# Mutating a minibinder against a bacterial DUSAM domain-containing protein

The target is a bacterial DUSAM domain-containing protein, possibly a single domain of it.

Target sequence: MPEHRTWHEIRELNRRVTDLGEPLVLTDENRALLTNTASEVAITPREVTQALQDDVSAAALLKEIAKRIRVGSRRLSRAITEAIKHQEAGDLDAARAPFLELLNVEVVPFYRELAQVQLDALDEP

Starting minibinder sequence: SEMEELNRLMEERIAKAVMEPEERRDFVAVLEALVVAMEKGLKVQAKGLISYLRAHFNPEAARLLSALLDRFERVVEKIERAR

Structure prediction before any mutation:
Amino acid sequence: MPEHRTWHEIRELNRRVTDLGEPLVLTDENRALLTNTASEVAITPREVTQALQDDVSAAALLKEIAKRIRVGSRRLSRAITEAIKHQEAGDLDAARAPFLELLNVEVVPFYRELAQVQLDALDEP
Amino acid sequence: SEMEELNRLMEERIAKAVMEPEERRDFVAVLEALVVAMEKGLKVQAKGLISYLRAHFNPEAARLLSALLDRFERVVEKIERAR
Repeated sequence: MPEHRTWHEIRELNRRVTDLGEPLVLTDENRALLTNTASEVAITPREVTQALQDDVSAAALLKEIAKRIRVGSRRLSRAITEAIKHQEAGDLDAARAPFLELLNVEVVPFYRELAQVQLDALDEP
Repeated sequence: SEMEELNRLMEERIAKAVMEPEERRDFVAVLEALVVAMEKGLKVQAKGLISYLRAHFNPEAARLLSALLDRFERVVEKIERAR
């Protein structure tokens, strides 16, 4: 487990391919980046193997990885913001609710684990 | 205070970082929550928020934000658990 997680390489690759229109070249480096990052966002090895069969499906995989990071990041930040407002108001039940809702829908382990940590901290006043 | 200075510096770096507007808003929201957690002595919450910030910064910001996040983490490690 890396000392601190970063997704900057995959997000920059997605920006270059998706926003700037650069072709996705399936070098050994890019294959490894896609494979490793996909596992971090709950995409199975079989899905990765199928996606890496050609450039079009690989670009779709890259876009899906970036989407899961963007959506999960936004979901967690919104949950944290709402929870802090309720915690400042002293309503701990309301502060827990955004994290419980996140855990019902989020599949990315990093975001689920952070939500669980925040829930556990609220139960230890 | 050290915490107020760190927050100001982080906000400056985030404002200059190359990122999508939605991502910037998310970063600012999490940074605000981090400051509140630190002010209230919520060590576990603060560490989680630092982990979020580390995971989502871009290469241009990585050098500057990483050093500031290390300083935040050192301050957080000095906090006793919430009382």

All structures and binding outcomes here are model predictions, and experiments might show something different.

## Round 1

Mutating binder tyrosine 52 to histidine leaves computed binding about the same. In helix 3, the tyrosine lies against target Ser73 and Leu76 and hydrogen-bonds to Ser73. Histidine keeps that packing, adds target Leu114 and bonds to target Ser77 instead, while binder Asp26 loses its own bond to Ser77. One polar ring apparently substitutes for another. The starting design remains the parent sequence.

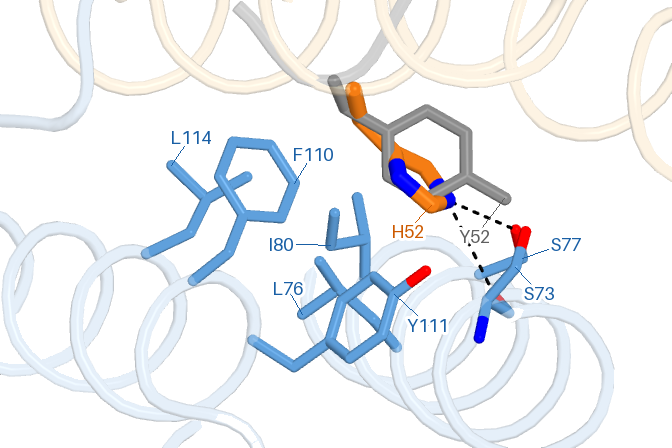
Tyrosine 52 (gray) to histidine (orange), with target residues in blue, including Ser73, Leu76, Ser77 and Leu114. The close-ups each come from a single predicted structure, whose polar contacts are dashed; the discussion ignores those that don't recur across predictions.

## Round 2

Changing binder aspartate 26 to arginine is expected to reduce affinity. From helix 2, the aspartate rests against target Arg74 and hydrogen-bonds to target Ser77. The variant cannot be placed reliably, but a long cation probably suits the neighbourhood of that arginine less than a short acid does. The parent sequence stands.

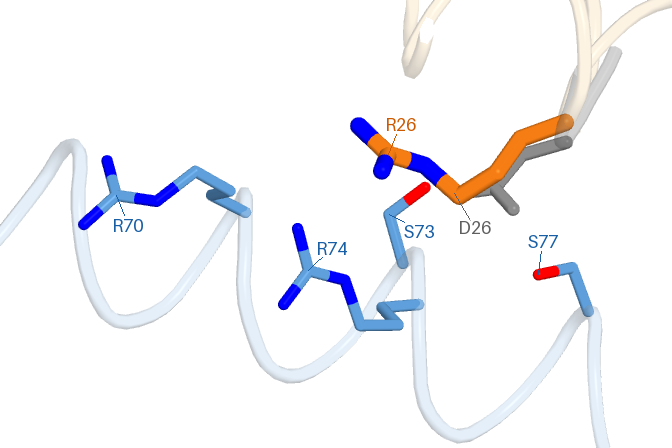
Aspartate 26 to arginine, beside target Arg70, Ser73, Arg74 and Ser77.

## Round 3

Together, binder aspartate 26 to phenylalanine and serine 51 to isoleucine are expected to hurt. Phenylalanine cannot reproduce the side-chain hydrogen bond to target Ser77, while the serine, in helix 3, only grazes target Phe110. The new contacts are uncertain and the two effects cannot be separated. Neither mutation is kept.

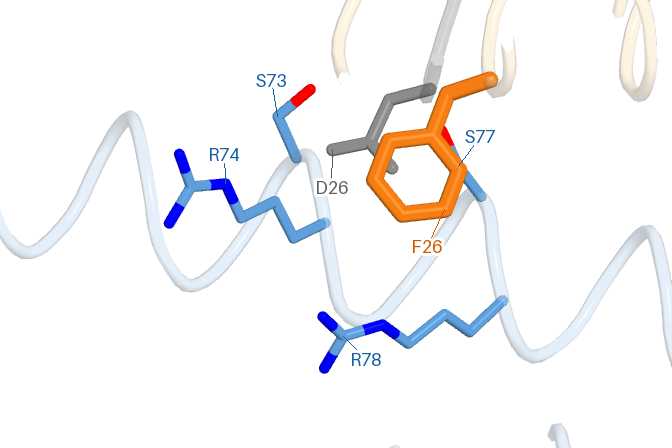
Aspartate 26 to phenylalanine, near target Arg74, Ser77 and Arg78.

## Round 4

With binder glutamate 23 to proline and tyrosine 52 to histidine, computed binding goes down sharply. No dependable pose emerges. Since the histidine alone is neutral, suspicion falls on the proline, which removes a salt bridge to target Arg11 and may distort binder helix 2. The pair is discarded.

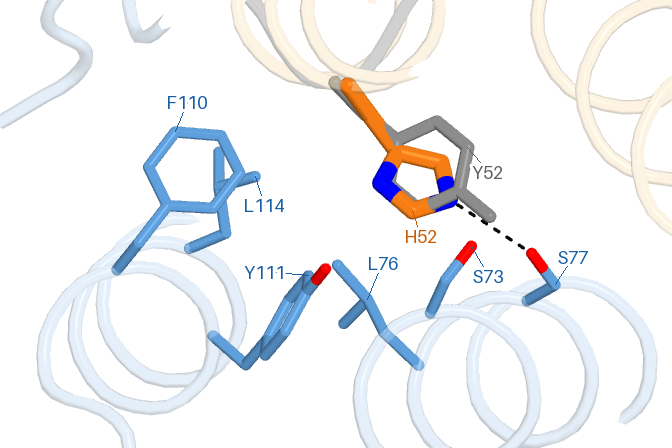
Tyrosine 52 to histidine, among target Ser73, Leu76, Phe110 and Tyr111.

## Round 5

The mutation of binder aspartate 26 to proline is inferior by the score and is dropped. How this variant sits is unclear. Proline offers neither a charge to complement target Arg74 nor a side-chain acceptor for target Ser77, and it may also strain the helix.

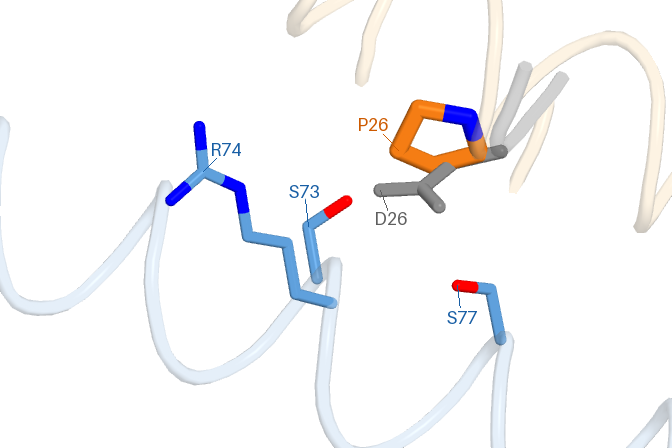
Aspartate 26 to proline, with target Ser73, Arg74 and Ser77.

## Round 6

Combining binder aspartate 26 to alanine with glutamine 45 to isoleucine is expected to reduce affinity greatly. Alanine removes the acid beside target Arg74, and isoleucine puts a branched hydrocarbon into a loop that meets target Gln118 and Ala121. Without a trustworthy structure, either or both could be responsible. The parent sequence is unchanged.

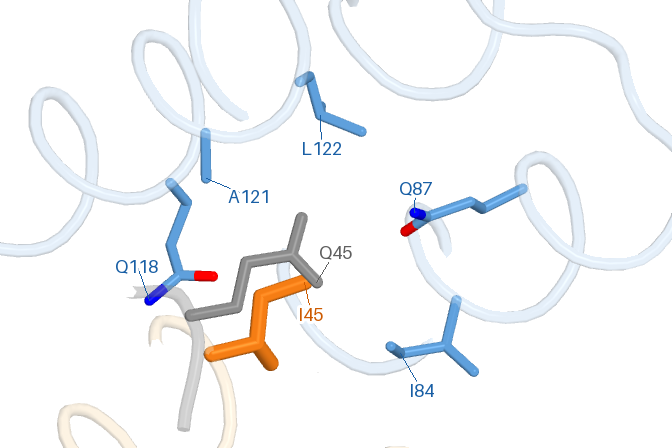
Glutamine 45 to isoleucine, near target Gln87, Gln118 and Ala121.

## Round 7

Binder alanine 29 to serine is expected to make little difference. The alanine, in helix 2, brushes target Thr81, and the serine hydroxyl makes a hydrogen bond there. Binder Tyr52 meanwhile loses a bond to target Ser73. A new hydrogen bond may do little more than repay the cost of displacing water. The serine is not retained.

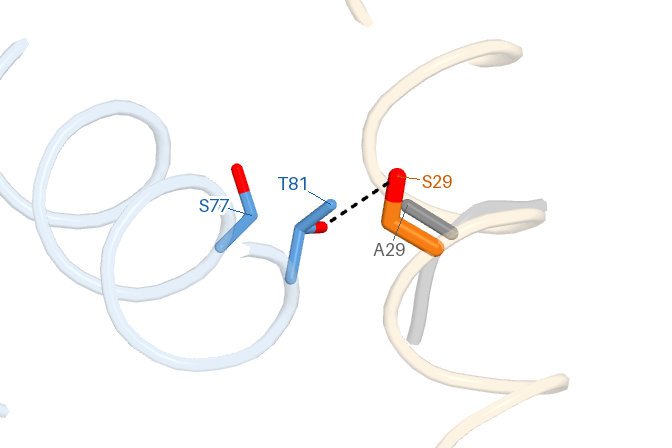
Alanine 29 to serine, beside target Ser77 and Thr81.

## Round 8

A binder carrying aspartate 26 to arginine and tyrosine 52 to glycine is far inferior by the score, and is set aside. Its pose is unresolved. The drop exceeds that for the arginine alone, which suggests an added cost from losing the ring against target Ser73 and Leu76, or from glycine loosening the helix.

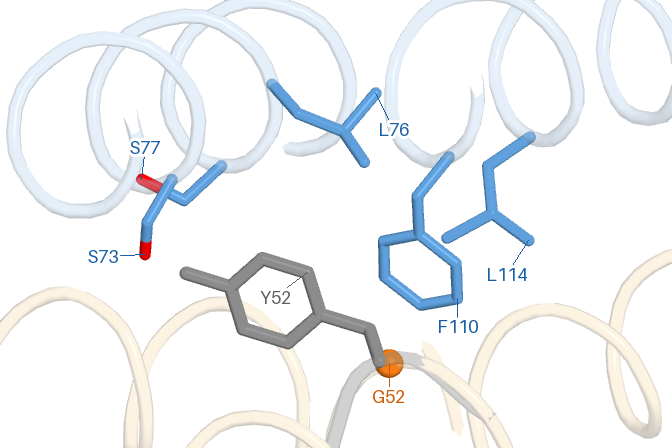
Tyrosine 52 to glycine, laid onto the earlier design's pose, with target Ser73, Leu76 and Ser77.

## Round 9

Changing binder alanine 33 to leucine is expected to hurt badly, so alanine stays. This helix 2 methyl group lightly touches target Ile80 and Ile84. Although those neighbours are hydrophobic, leucine may be too bulky to fit between the helices, an inference made without a reliable structure for the variant.

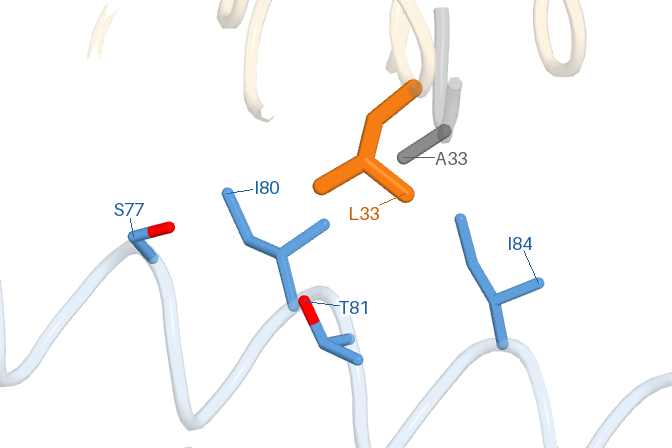
Alanine 33 to leucine, with target Ile80, Thr81 and Ile84.

## Round 10

Binder phenylalanine 57 to glutamine is about equal to the parent sequence by the score, and is not adopted. Phenylalanine at this loop position skims target His8, and glutamine is similarly marginal against target His8 and Arg11. There seems to be little packing to lose.

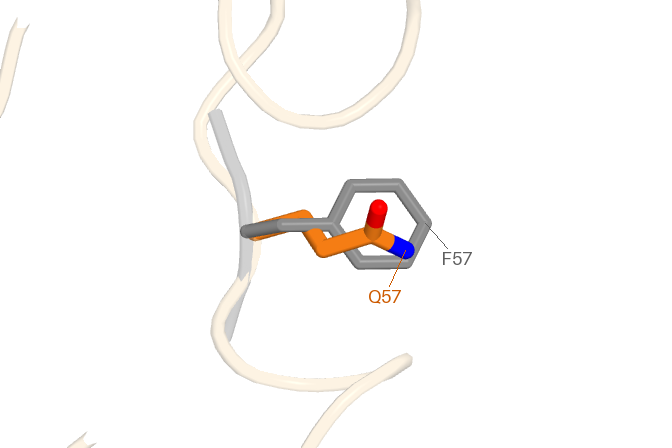
Phenylalanine 57 to glutamine, with no target residue near enough to draw.

## Round 11

Mutating binder glutamine 45 to asparagine is expected to enhance affinity greatly. Glutamine leans on target Gln118 and Ala121, whereas asparagine, one methylene shorter, lies against target Val117 and makes a backbone hydrogen bond with Gln118. Elsewhere, binder Val30 reaches target Ile80 and binder Lys40 forms a salt bridge with target Glu88, though the bridge from binder Arg81 to target Glu124 disappears. The shorter amide plausibly lets the loop and helix 2 settle more closely. This variant becomes the parent sequence.

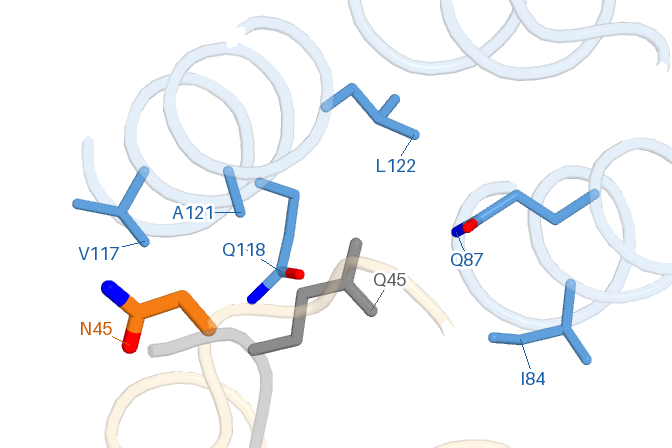
Glutamine 45 to asparagine, beside target Val117, Gln118 and Ala121.

## Round 12

After binder glutamate 22 to threonine, computed binding holds steady. A salt bridge from helix 2 to target Arg74 gives way to a glancing contact, suggesting that this ion pair contributes little, as is common where water competes for the charges. The parent sequence keeps glutamate.

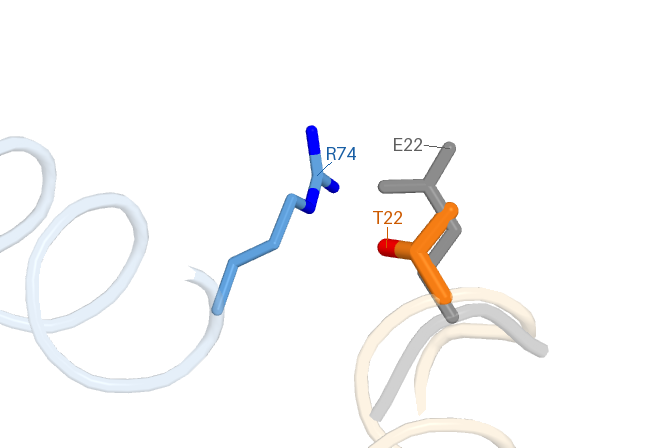
Glutamate 22 to threonine, next to target Arg74.

## Round 13

Binder tyrosine 52 to glutamate is expected to hurt. Glutamate still hydrogen-bonds to target Ser73, but its packing shifts from target Ser73 and Leu76 to Phe110, Tyr111 and Leu114. Holding a carboxylate in such nonpolar surroundings probably costs more than the contacts return. The mutation is rejected.

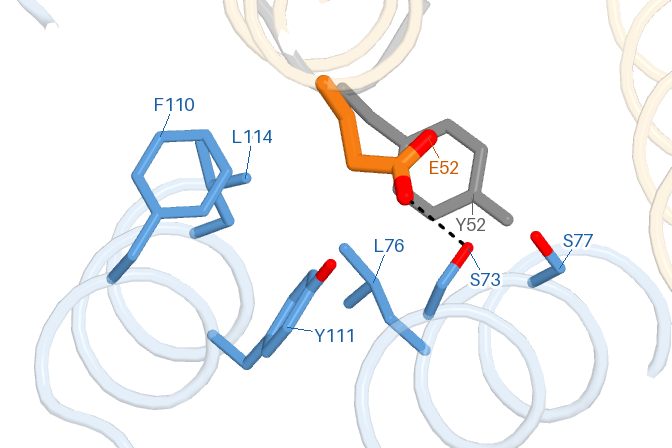
Tyrosine 52 to glutamate, among target Ser73, Phe110, Tyr111 and Leu114.

## Round 14

When binder tyrosine 52 to histidine accompanies phenylalanine 57 to leucine, computed binding goes up. Histidine again trades hydrogen bonds with target Ser73 for one with Ser77 and adds contact with target Leu114. Leucine, like the phenylalanine, only brushes target His8. Binder Ala33 and Val36 gain packing against target Ile84 and Glu88, respectively. Histidine is neutral in the starting design and leucine is untested alone, so the gain cannot be assigned to either. Both enter the parent sequence.

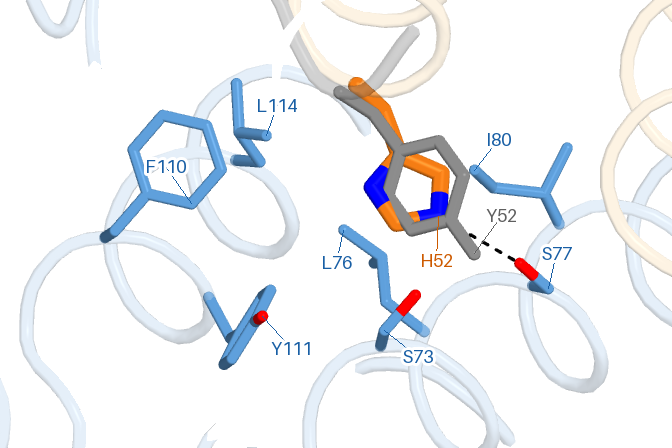
Tyrosine 52 to histidine, with target Ser73, Leu76, Ser77, Ile80 and Leu114.

## Round 15

Binder glutamate 22 to arginine plus lysine 47 to threonine is expected neither to help nor to hurt. Salt bridges to target Arg70 and Arg74 are replaced by a like charge near Arg74, and threonine, in helix 3, gives up a faint contact with target Met1. Charge at binder position 22 again seems unimportant, unless the effects cancel. Neither mutation is carried forward.

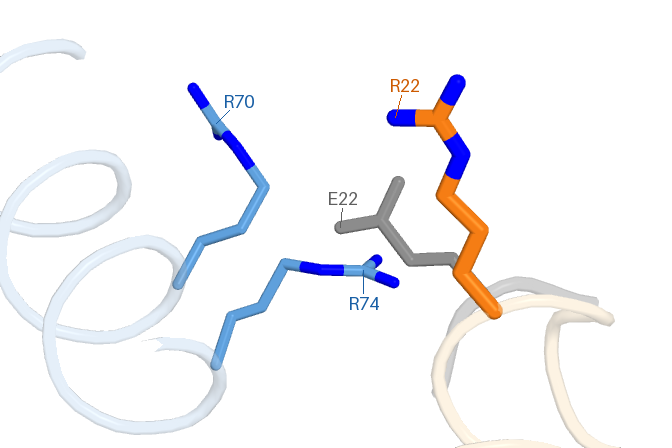
Glutamate 22 to arginine, near target Arg70 and Arg74.

## Round 16

Pairing binder glutamate 22 to aspartate with asparagine 45 to aspartate leaves expected affinity essentially unchanged. Binder Asp22 preserves both salt bridges, and binder Asp45 keeps the packing against target Val117 and the backbone bond with Gln118. Length therefore seems to matter more than charge in this loop position. The parent sequence stays as it is.

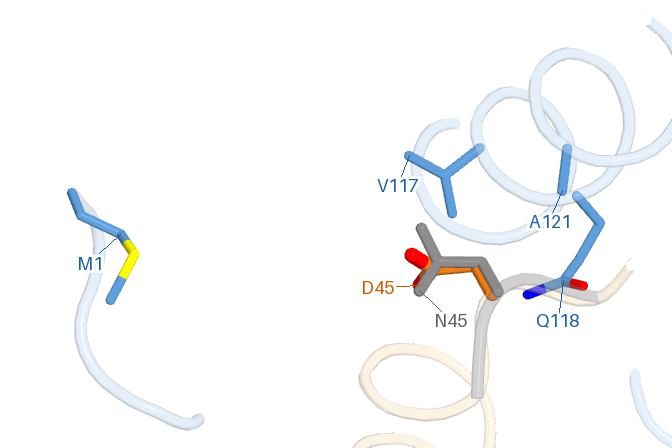
Asparagine 45 to aspartate, with target Met1, Val117, Gln118 and Ala121.

## Round 17

Binder lysine 47 to leucine is markedly inferior by the score and is not kept. Lysine scarcely reaches target Met1, and leucine has no persistent target contact. Elsewhere some contacts form and others vanish, including the salt bridge from binder Glu23 to target Arg11. Threonine sheds the same charge and local contact in round 15 without evident harm, so the contacts at this position do not explain the drop.

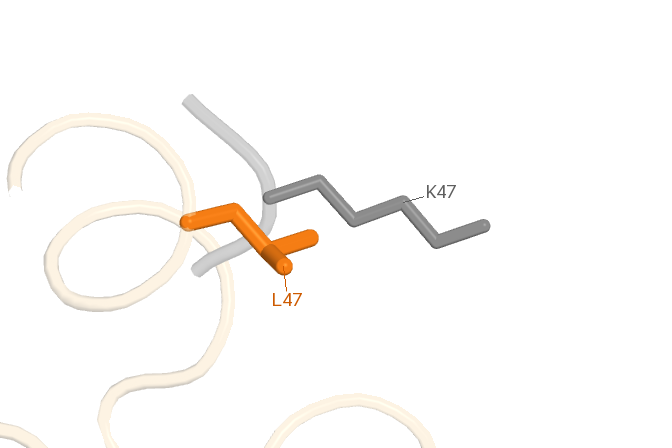
Lysine 47 to leucine, with no target residue close enough to show.

## Round 18

The mutation of binder histidine 56 to methionine is expected to help. At the end of helix 3, histidine nestles against target Trp7, Ser73 and Tyr111 and hydrogen-bonds to Tyr111. Methionine retains only the position's backbone bond with target Arg11. However, binder Ala55 gains a backbone bond with that arginine, and binder Val44 and His52 meet target Ile84 and Ile80, respectively. The benefit may be indirect, with a flexible side chain letting other residues seat better. Methionine joins the parent sequence.

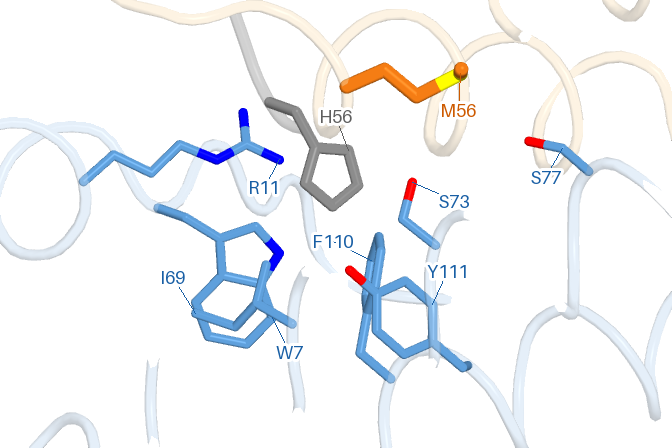
Histidine 56 to methionine, among target Trp7, Arg11, Ser73 and Tyr111.

## Round 19

With binder serine 51 to phenylalanine, computed binding goes down steeply. Serine lightly touches target Pro2, Phe110 and Leu114, while the ring presses against target Met1, Pro2 and Leu114. Binder Lys40 loses its salt bridge to target Glu88, and binder Leu42 and Lys43 lose contacts with target Gln87. The added bulk may lever that region out of place. Serine is retained.

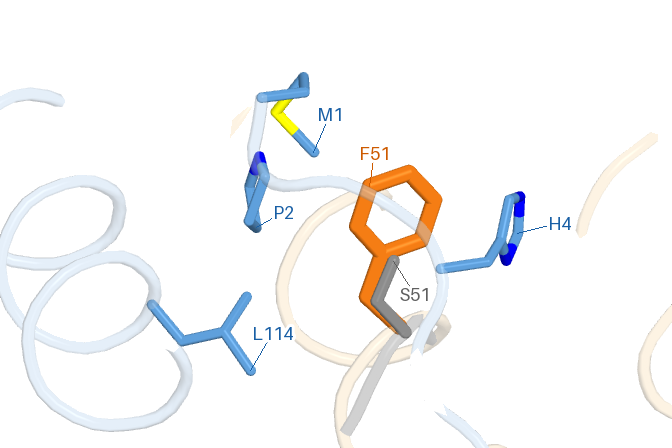
Serine 51 to phenylalanine, beside target Met1, Pro2, His4 and Leu114.

## The final design and what the predictions favor

The best design is that of round 18, far superior to the start by the score. It carries glutamine 45 to asparagine, tyrosine 52 to histidine, histidine 56 to methionine and phenylalanine 57 to leucine.

Final sequence: SEMEELNRLMEERIAKAVMEPEERRDFVAVLEALVVAMEKGLKVNAKGLISHLRAMLNPEAARLLSALLDRFERVVEKIERAR

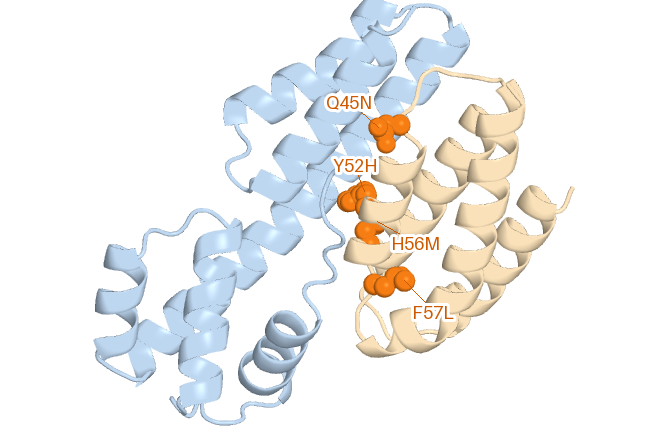
The whole final complex, with the target pale blue, the binder pale orange and side chains that differ from the start as orange spheres.

The predictions favor a binder that fits closely along the target helix running through Ser73 and Glu88. In binder helix 2, this means an acid at 26 beside target Arg74 and Ser77, and compact nonpolar residues at 30 and 33 against target Ile80 and Ile84. Binder Lys40 adds a salt bridge to target Glu88. In the following loop, a short polar residue at 45, asparagine or aspartate, suits target Val117 and Gln118.

At binder position 52, the preference is for a ring that can hydrogen-bond, serving both the target's serines and its nonpolar Leu76. Methionine is favored over histidine at 56, where binder residues 55 to 57 engage target Arg11 through backbone hydrogen bonds. Binder positions 22, 29 and 57 appear tolerant of the replacements tried.

The predictions disfavor removing the binder's acid at 26, placing proline in helix 2, putting glutamate or probably glycine at 52, using leucine at 47, and adding bulk at 33 or 51, where small side chains seem to let the two proteins sit close.